# Mutating a minibinder against a Brachybacterium hydrolase

The target is a hydrolase from Brachybacterium, possibly a single domain of it, and the binder is a 64-residue miniprotein.

Target sequence: MTSRHLIVLLDCGDTIVDEGTEVHDPSGIVLSGGLLPDADGMVRDLVAEGFRIALVADGRYASFENLLSQHRLLDLFETLTCSEAVRHDKPSARMFKAALGSLDLDPADAARCVMVGNNLSRDIAGANRLGITSIHLAWTSRYPKEPAGPEEVADHTIGMPAELVPLLLQLEGDSSSG

Starting binder: MWKVKKLTVISEKSAKRRMEILSELGYTEIRKGSHILFIKGDKKFTFALDEDYNEYFLYFSRKE

Modelled complex:
């Protein structure tokens, strides 16, 4: 399997897991949730194509561990970076810096990373501020789909999880050849 | 393959103290880019300075 240059940072809620289906315990930890259409295929295909993947999500580690374990996706992620441990939420640079560090990357390696998320003011704005390629997954109706300013303009937009891998393969080819 | 098991955010003072302790415990110190790694067997500690806060991200990893 060919090793890829690009490294994929994935949001969880309304990117992999449908937030509207989440079941919480009394303390607010998410116990279970359903997936977006083809999201399990999206994650599995990323790894099958040789991409390193990491979760970068606002919330508690236990919630994401439960959700990813439920769908047998947890072991596919190299690392999970959660705002619980970082004590800052996206779009704070701290979340993205923590994620890069967990992947053994320096801040200068931001250009190798691609942030995939549904939230323009958090995922897209945060990635753009750090020179991380941004892909807006515009599936959910829970958050605005129109940018409120230039930092919320993603480099790419997709509507469904199944569109991600083909786009990344194209970007991988472009980045290696210029 | 190293898998990150825990991330914590610690002060600069705590980071220096922990690096001293890891050295005393026989971990091998390796500098990789801007990170400082301490490795012994299947355990790795990574210290990464967050300059904006003068704090360290401390990652604990296991080899799998």
């Amino acid at each position: 399997m060919t090793s890829r240059h690009l490294i994929v940072l994935l949001d969880c809620g309304d990117t992999i897991v449908d937030e509207g289906t989440e079941v919480h315990d009394p303390s607010g930890i998410v116990l279970s949730g359903g997936l977006l259409p083809d999201a399990d295929g999206m994650v599995r295909d990323l790894v099958a194509e040789g991409f390193r993947i990491a979760l970068v999500a606002d919330g508690r580690y236990a919630s994401f561990e439960n959700l990813l374990s439920q769908h047998r996706l947890l072991d596919l992620f190299e690392t999970l970076t959660c705002s619980e441990a970082v004590r800052h939420d996206k779009p704070s640079a701290r979340m993205f810096k923590a994620a890069l560090g967990s992947l053994d990357l320096d801040p200068a390696d931001a250009a190798r990373c691609v942030m995939v998320g549904n939230n323009l003011s958090r995922d897209i704005a945060g990635a753009n501020r750090l020179g991380i390629t941004s892909i807006h997954l515009a599936w959910t109706s829970r958050y605005p789909k129109e940018p409120a300013g230039p930092e919320e303009v993603a480099d790419h937009t997709i509507g469904m999880p199944a569109e991600l891998v083909p786009l990344l393969l194209q970007l991988e080819g472009d980045s290696s050849s210029g | 393959m190293w898998k990150v098991k825990k991330l914590t955010v610690i002060s600069e003072k705590s980071a220096k103290r922990r690096m001293e302790i890891l050295s005393e415990l026989g971990y091998t110190e390796i500098r990789k880019g801007s990170h400082i790694l301490f490795i012994k067997g299947d355990k790795k500690f990574t210290f990464a300075l967050d300059e904006d806060y003068n704090e360290y991200f401390l990652y604990f990893s296991r080899k799998e």

The target's site includes a strand at Thr79 to Thr81, helical residues such as Ala85, Arg94, Lys97 and Ala98, and a loop carrying Asp104 and Asp106.

Nothing here is measured in a lab; structures and outcomes alike are computed. Each variant mutates the best binder so far, called the parent sequence, and is compared with it.

## 1. Positions 7 and 9

If I mutate leucine 7 to methionine and valine 9 to threonine, does predicted binding go down?

Yes, it drops. In the parent's first strand, Leu7 rests on target Ala85 and Val9 grazes the site. The variant has no reliable pose, so its contacts are unknown.

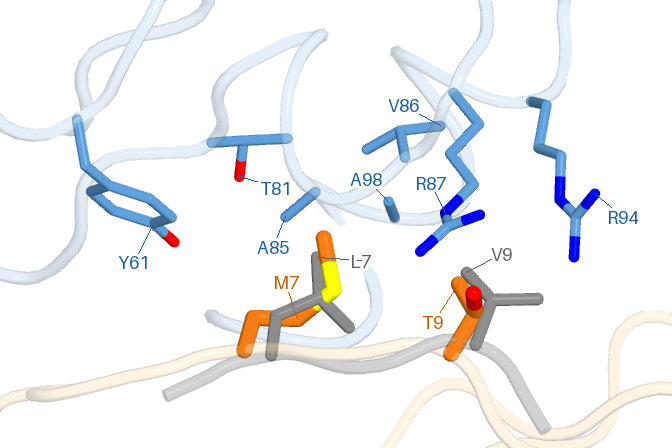
Leucine 7 to methionine and valine 9 to threonine near target Ala85 and Val86, with old side chains gray, new ones orange and target residues blue. These views use one predicted model apiece and draw its polar contacts as dashes; some don't hold up in repeat predictions, and the text doesn't count them.

## 2. Positions 3 and 12

What follows from lysine 3 to arginine with glutamate 12 to alanine?

Predicted binding is essentially unaltered, so the parent stays. Lys3 hydrogen-bonds to the target backbone at Asp75 and Phe77, while arginine keeps only the Phe77 bond. Helical position 12 makes no steady contact either way.

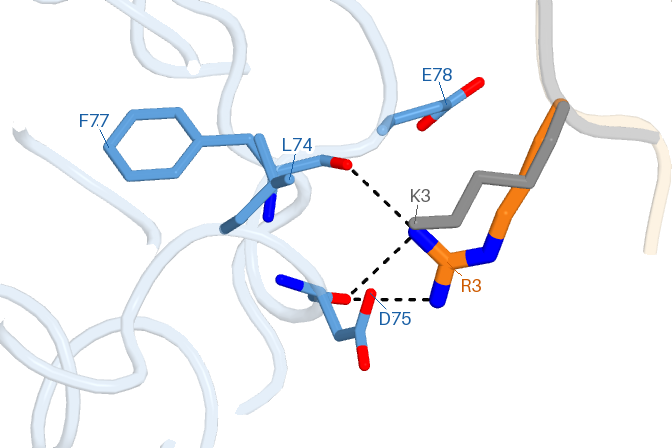
Lysine 3 to arginine beside target Asp75 and Phe77.

## 3. Positions 1 and 59

Do methionine 1 to asparagine and tyrosine 59 to lysine leave affinity intact?

No, predicted affinity falls sharply. Met1 lies against target Glu78, and Tyr59 covers target Gly101 and Ser102 while hydrogen-bonding to the Ala98 backbone. No convincing pose emerges; flexible, charged lysine may be a poor substitute for that flat ring.

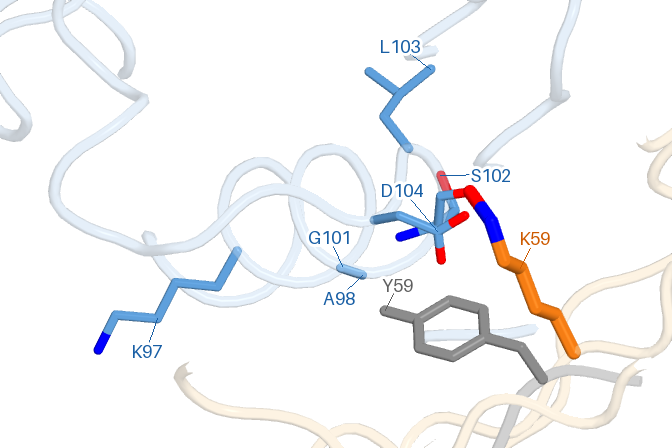
Tyrosine 59 to lysine near target Ala98, Gly101 and Ser102.

## 4. Positions 3 and 9

Any benefit from lysine 3 to isoleucine with valine 9 to glutamine?

None; the pair is a predicted liability. Isoleucine's side chain cannot make Lys3's hydrogen bonds, and glutamine brings a longer, polar group toward target Val86. Either could matter, but the model cannot place this variant with confidence.

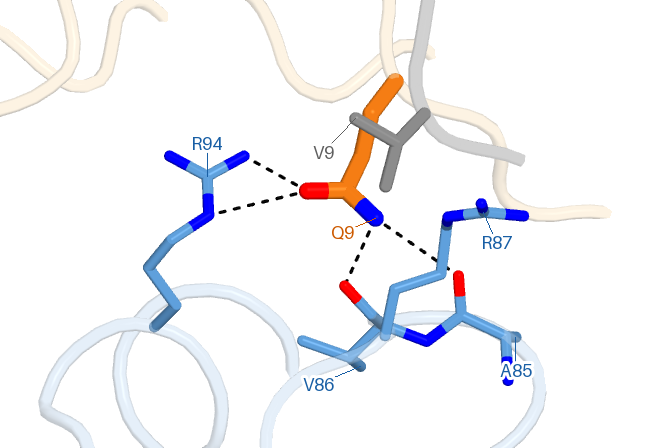
Valine 9 to glutamine near target Val86 and Arg94.

## 5. Positions 7 and 8

Do leucine 7 to isoleucine and threonine 8 to isoleucine qualify as an improvement?

They do; predicted binding rises, and both are carried forward. Position 7 shifts its packing from target Ala85 to Thr81, while position 8 still has no steady contact. Binder Tyr59 gains packing on target Ala98, though binder His35 loses its bond to the Leu105 backbone. Isoleucine's branched shape suits strands, which may help at either position.

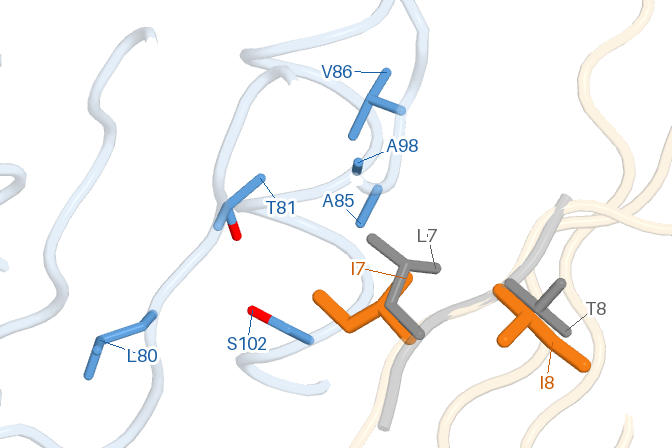
Leucine 7 and threonine 8 to isoleucine near target Thr81 and Ala85.

## 6. Positions 50, 53 and 57

Aspartate 50 to proline, tyrosine 53 to threonine and phenylalanine 57 to methionine: tighter, looser or the same?

Far looser, by prediction. All three original residues meet target Arg94, Asp50 through a salt bridge and the two rings through packing. The variant removes that charge and both rings, puts proline in a strand, and has no dependable pose.

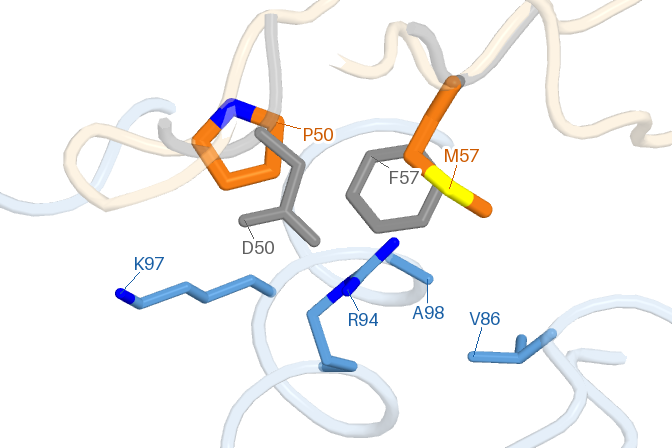
Phenylalanine 57 to methionine and aspartate 50 to proline near target Arg94 and Lys97.

## 7. Positions 44 and 55

If I introduce lysine 44 to glutamate and glutamate 55 to asparagine, does predicted binding fall?

Yes, steeply. Lys44 forms a salt bridge with target Asp104, and Glu55 with target Arg94. Reversing one charge and neutralizing the other probably undoes both, though the pose is too uncertain to tell.

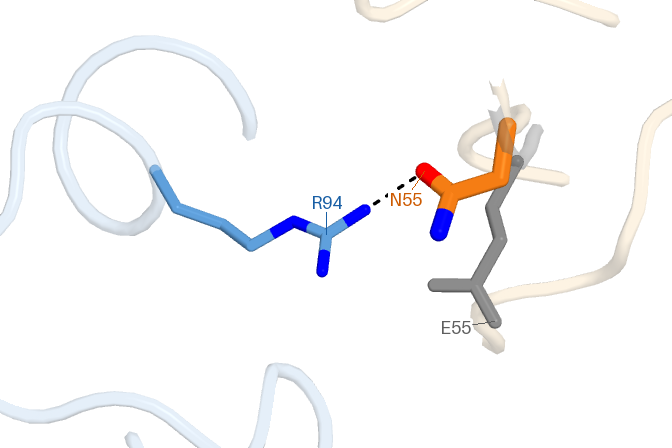
Glutamate 55 to asparagine beside target Arg94.

## 8. Positions 34, 37 and 44

What is the consequence of serine 34 to glutamine, leucine 37 to phenylalanine and lysine 44 to arginine?

Predicted binding is enhanced, and this becomes the parent sequence. Gln34 keeps serine's backbone hydrogen bond to target Asp106, trading the side-chain bond for packing on Asp106 and Pro107. Phe37 reaches target Asp104, which leucine did not, and Arg44 preserves the salt bridge there. Fuller coverage of this loop plausibly outweighs binder Lys3 losing its bond to target Asp75.

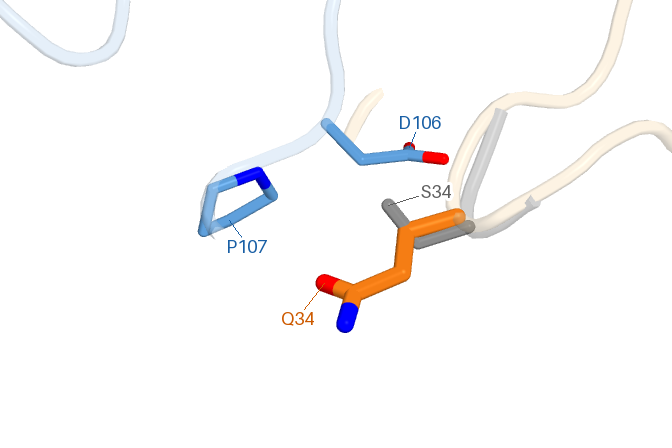
Serine 34 to glutamine beside target Asp106 and Pro107.

## 9. Positions 27, 49 and 62

Does affinity survive tyrosine 27 to phenylalanine, leucine 49 to phenylalanine and arginine 62 to isoleucine?

No, predicted affinity drops heavily. None of these positions steadily touches the target before or after, so contacts do not explain the loss.

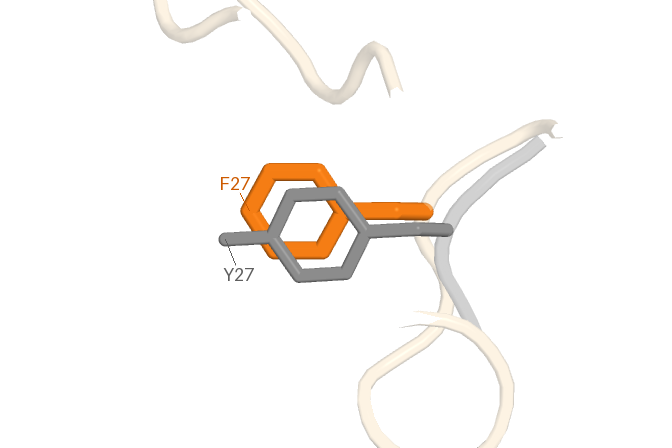
Tyrosine 27 to phenylalanine, with no target residue close enough to draw.

## 10. Positions 7 and 59

Is anything gained from isoleucine 7 to valine with tyrosine 59 to isoleucine?

No, the model predicts a large loss. Valine has less reach toward target Thr81, and isoleucine lacks the ring and hydroxyl that Tyr59 presents to target Ala98, Gly101 and Ser102. With no trustworthy pose, these remain possible causes.

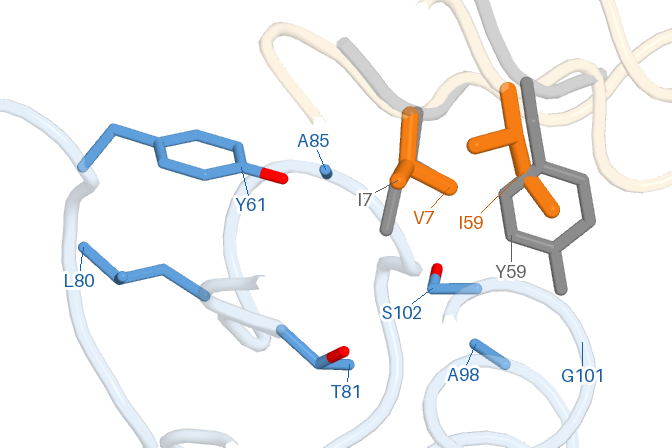
Tyrosine 59 to isoleucine and isoleucine 7 to valine near target Thr81, Ala98 and Ser102.

## 11. Positions 24 and 48

If I can afford only improvements, do glutamate 24 to aspartate and alanine 48 to valine qualify?

They do; predicted binding climbs greatly, and both join the parent sequence. Neither the helical position 24 nor the strand position 48 steadily contacts the target, before or after. Binder His35 gains a hydrogen bond to the target's Gly101 backbone, but contacts hardly explain so large a gain.

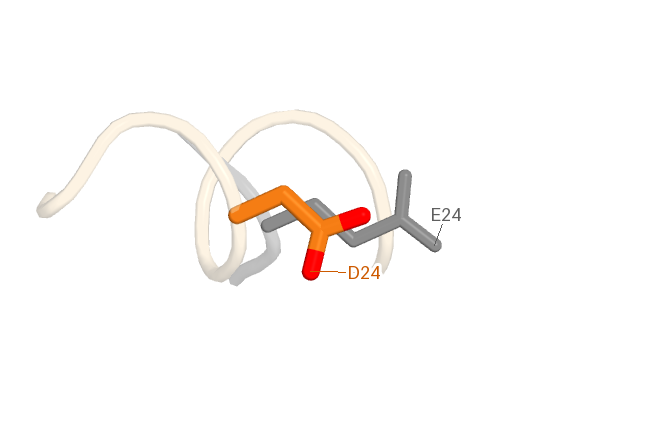
Glutamate 24 to aspartate, with no target residue close enough to draw.

## 12. Positions 3, 37 and 57

What is the verdict on lysine 3 to arginine, phenylalanine 37 to tryptophan and phenylalanine 57 to leucine?

Looser, in the model. Leu57 keeps target Arg94 and Ala98 but loses the ring's contacts with Val86 and Lys97. Trp37 only brushes target Asp104, where phenylalanine packed, and position 3 remains marginal. Binder His35 also loses its bond to target Gly101, and new packing elsewhere apparently does not compensate.

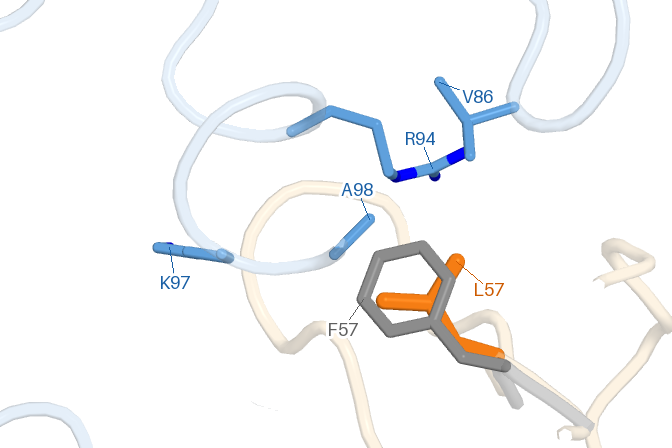
Phenylalanine 57 to leucine among target Val86, Arg94, Lys97 and Ala98.

## 13. Positions 4, 35 and 57

With valine 4 to threonine, histidine 35 to glutamine and phenylalanine 57 to tyrosine, does predicted binding go down?

Yes, by a lot. Thr4 gains a hydrogen bond to target Ser102 but loses valine's packing on Thr79. Gln35 bonds to the target backbone at Leu105 instead of Gly101. Tyr57 loses target Val86 and Arg94, and binder Val9 and Phe37 also shed packing. New polar contacts seem poor payment for close fit.

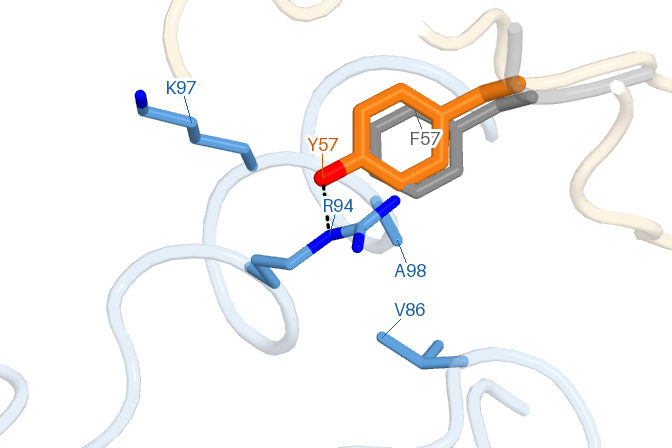
Phenylalanine 57 to tyrosine near target Val86, Arg94, Lys97 and Ala98.

## 14. Positions 3 and 21

How does binding respond to lysine 3 to arginine with isoleucine 21 to glutamate?

It is predicted to strengthen, and both mutations are kept. Lys3 only skims the target in this parent, whereas Arg3 hydrogen-bonds to the backbone at Asp75 and Phe77 and packs on Asp75. Helical position 21 has no steady contact either way. Arginine accompanied no gain in variants 2 and 12, so its value may depend on context, or Glu21 may contribute indirectly.

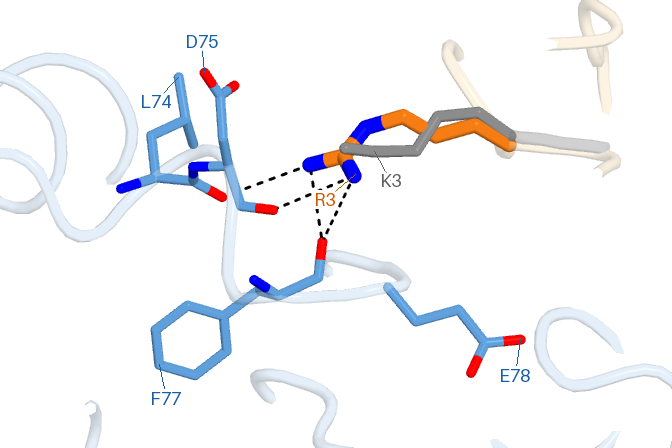
Lysine 3 to arginine beside target Asp75, Phe77 and Glu78.

## 15. Positions 7 and 55

Do isoleucine 7 to tyrosine and glutamate 55 to lysine preserve affinity?

No, predicted affinity plunges. Tyr7 extends isoleucine's contact with target Thr81 to Ala85, Val86 and Ala98, but binder Val9 loses its packing. Lys55 gives up the salt bridge and puts a positive charge near target Arg94. Crowding, repulsion or both could be responsible.

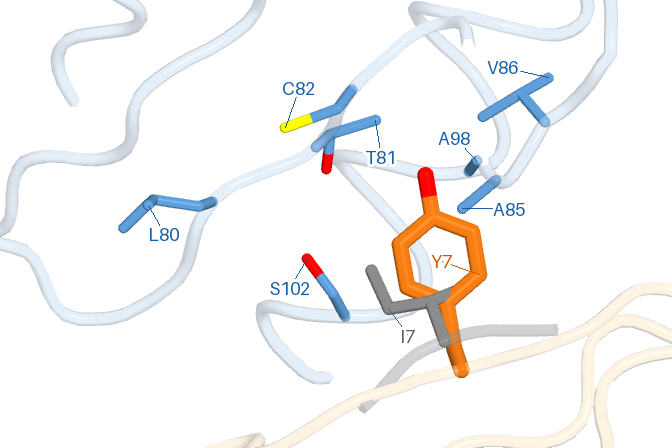
Isoleucine 7 to tyrosine near target Thr81, Ala85, Val86 and Ala98.

## 16. Positions 57 and 59

Any benefit from phenylalanine 57 to leucine with tyrosine 59 to isoleucine?

None; this is a major predicted liability. Leu57 loses target Val86, and Ile59 touches only target Gly101, giving up tyrosine's packing and backbone hydrogen bonds at Ala98 and Ser102. Binder Arg3, Ile7 and Gln34 lose contacts too, suggesting that the rings help seat the whole binder.

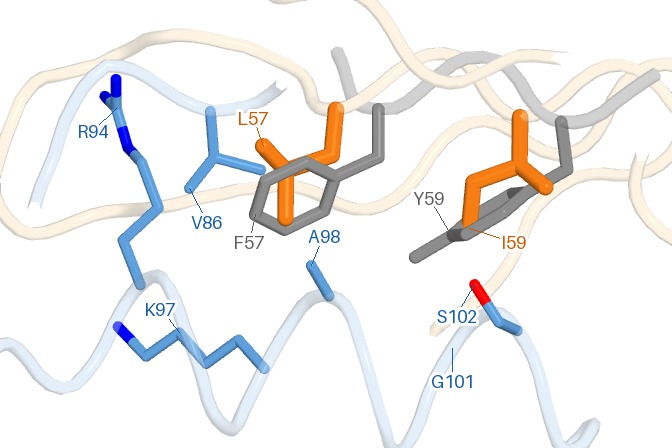
Phenylalanine 57 to leucine and tyrosine 59 to isoleucine near target Val86, Ala98 and Ser102.

## 17. Positions 8 and 53

Do isoleucine 8 to valine and tyrosine 53 to tryptophan earn a place?

They do not; predicted binding is about flat. Position 8 grazes target Ala85 either way, and tryptophan packs on target His88 and Arg94 as tyrosine does, suggesting either ring serves in this loop.

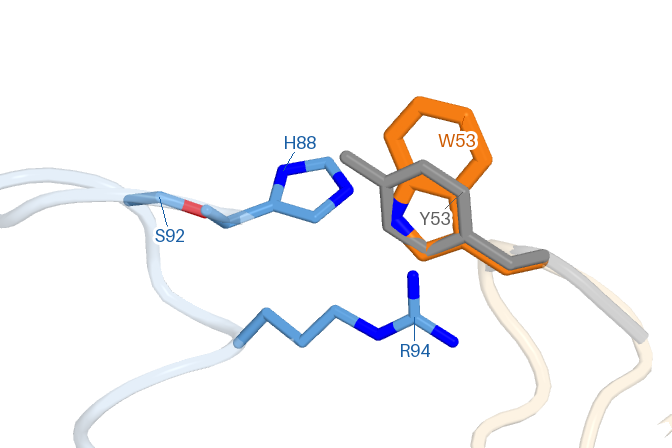
Tyrosine 53 to tryptophan beside target His88 and Arg94.

## What the target wants

The best design is variant 14, which also carries the mutations of variants 5, 8 and 11. It has a confidently modelled interface and is predicted to bind far better than the start.

Final binder: MWRVKKIIVISEKSAKRRMEELSDLGYTEIRKGQHIFFIKGDKRFTFVLDEDYNEYFLYFSRKE

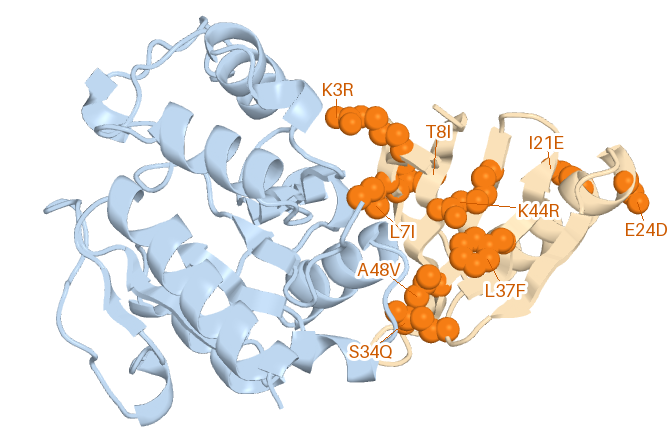
The final complex, with the target pale blue, the binder pale orange and side chains that differ from the start as orange spheres.

The predictions favor binder Phe57 and Tyr59 against the target helix running through Arg94, Ala98 and Ser102, with an aromatic residue at 53 beside target His88. They favor matched charges: binder Asp50 and Glu55 for target Arg94, Asp52 for Lys97, and Arg44 for Asp104. Binder Gln34, His35 and Phe37 cover the target's Asp104 to Pro107 loop. In the binder's first strand, branched hydrophobic Val4, Ile7 and Val9 supply packing, while Arg3 donates hydrogen bonds to the target backbone.

The models disfavor variants that replace Phe57 or Tyr59, reverse salt-bridging charges, or make positions 4 or 9 polar, although mutations always came in groups and none is proven responsible alone. Positions away from the target also deserve care, since they accompany large predicted changes in both directions.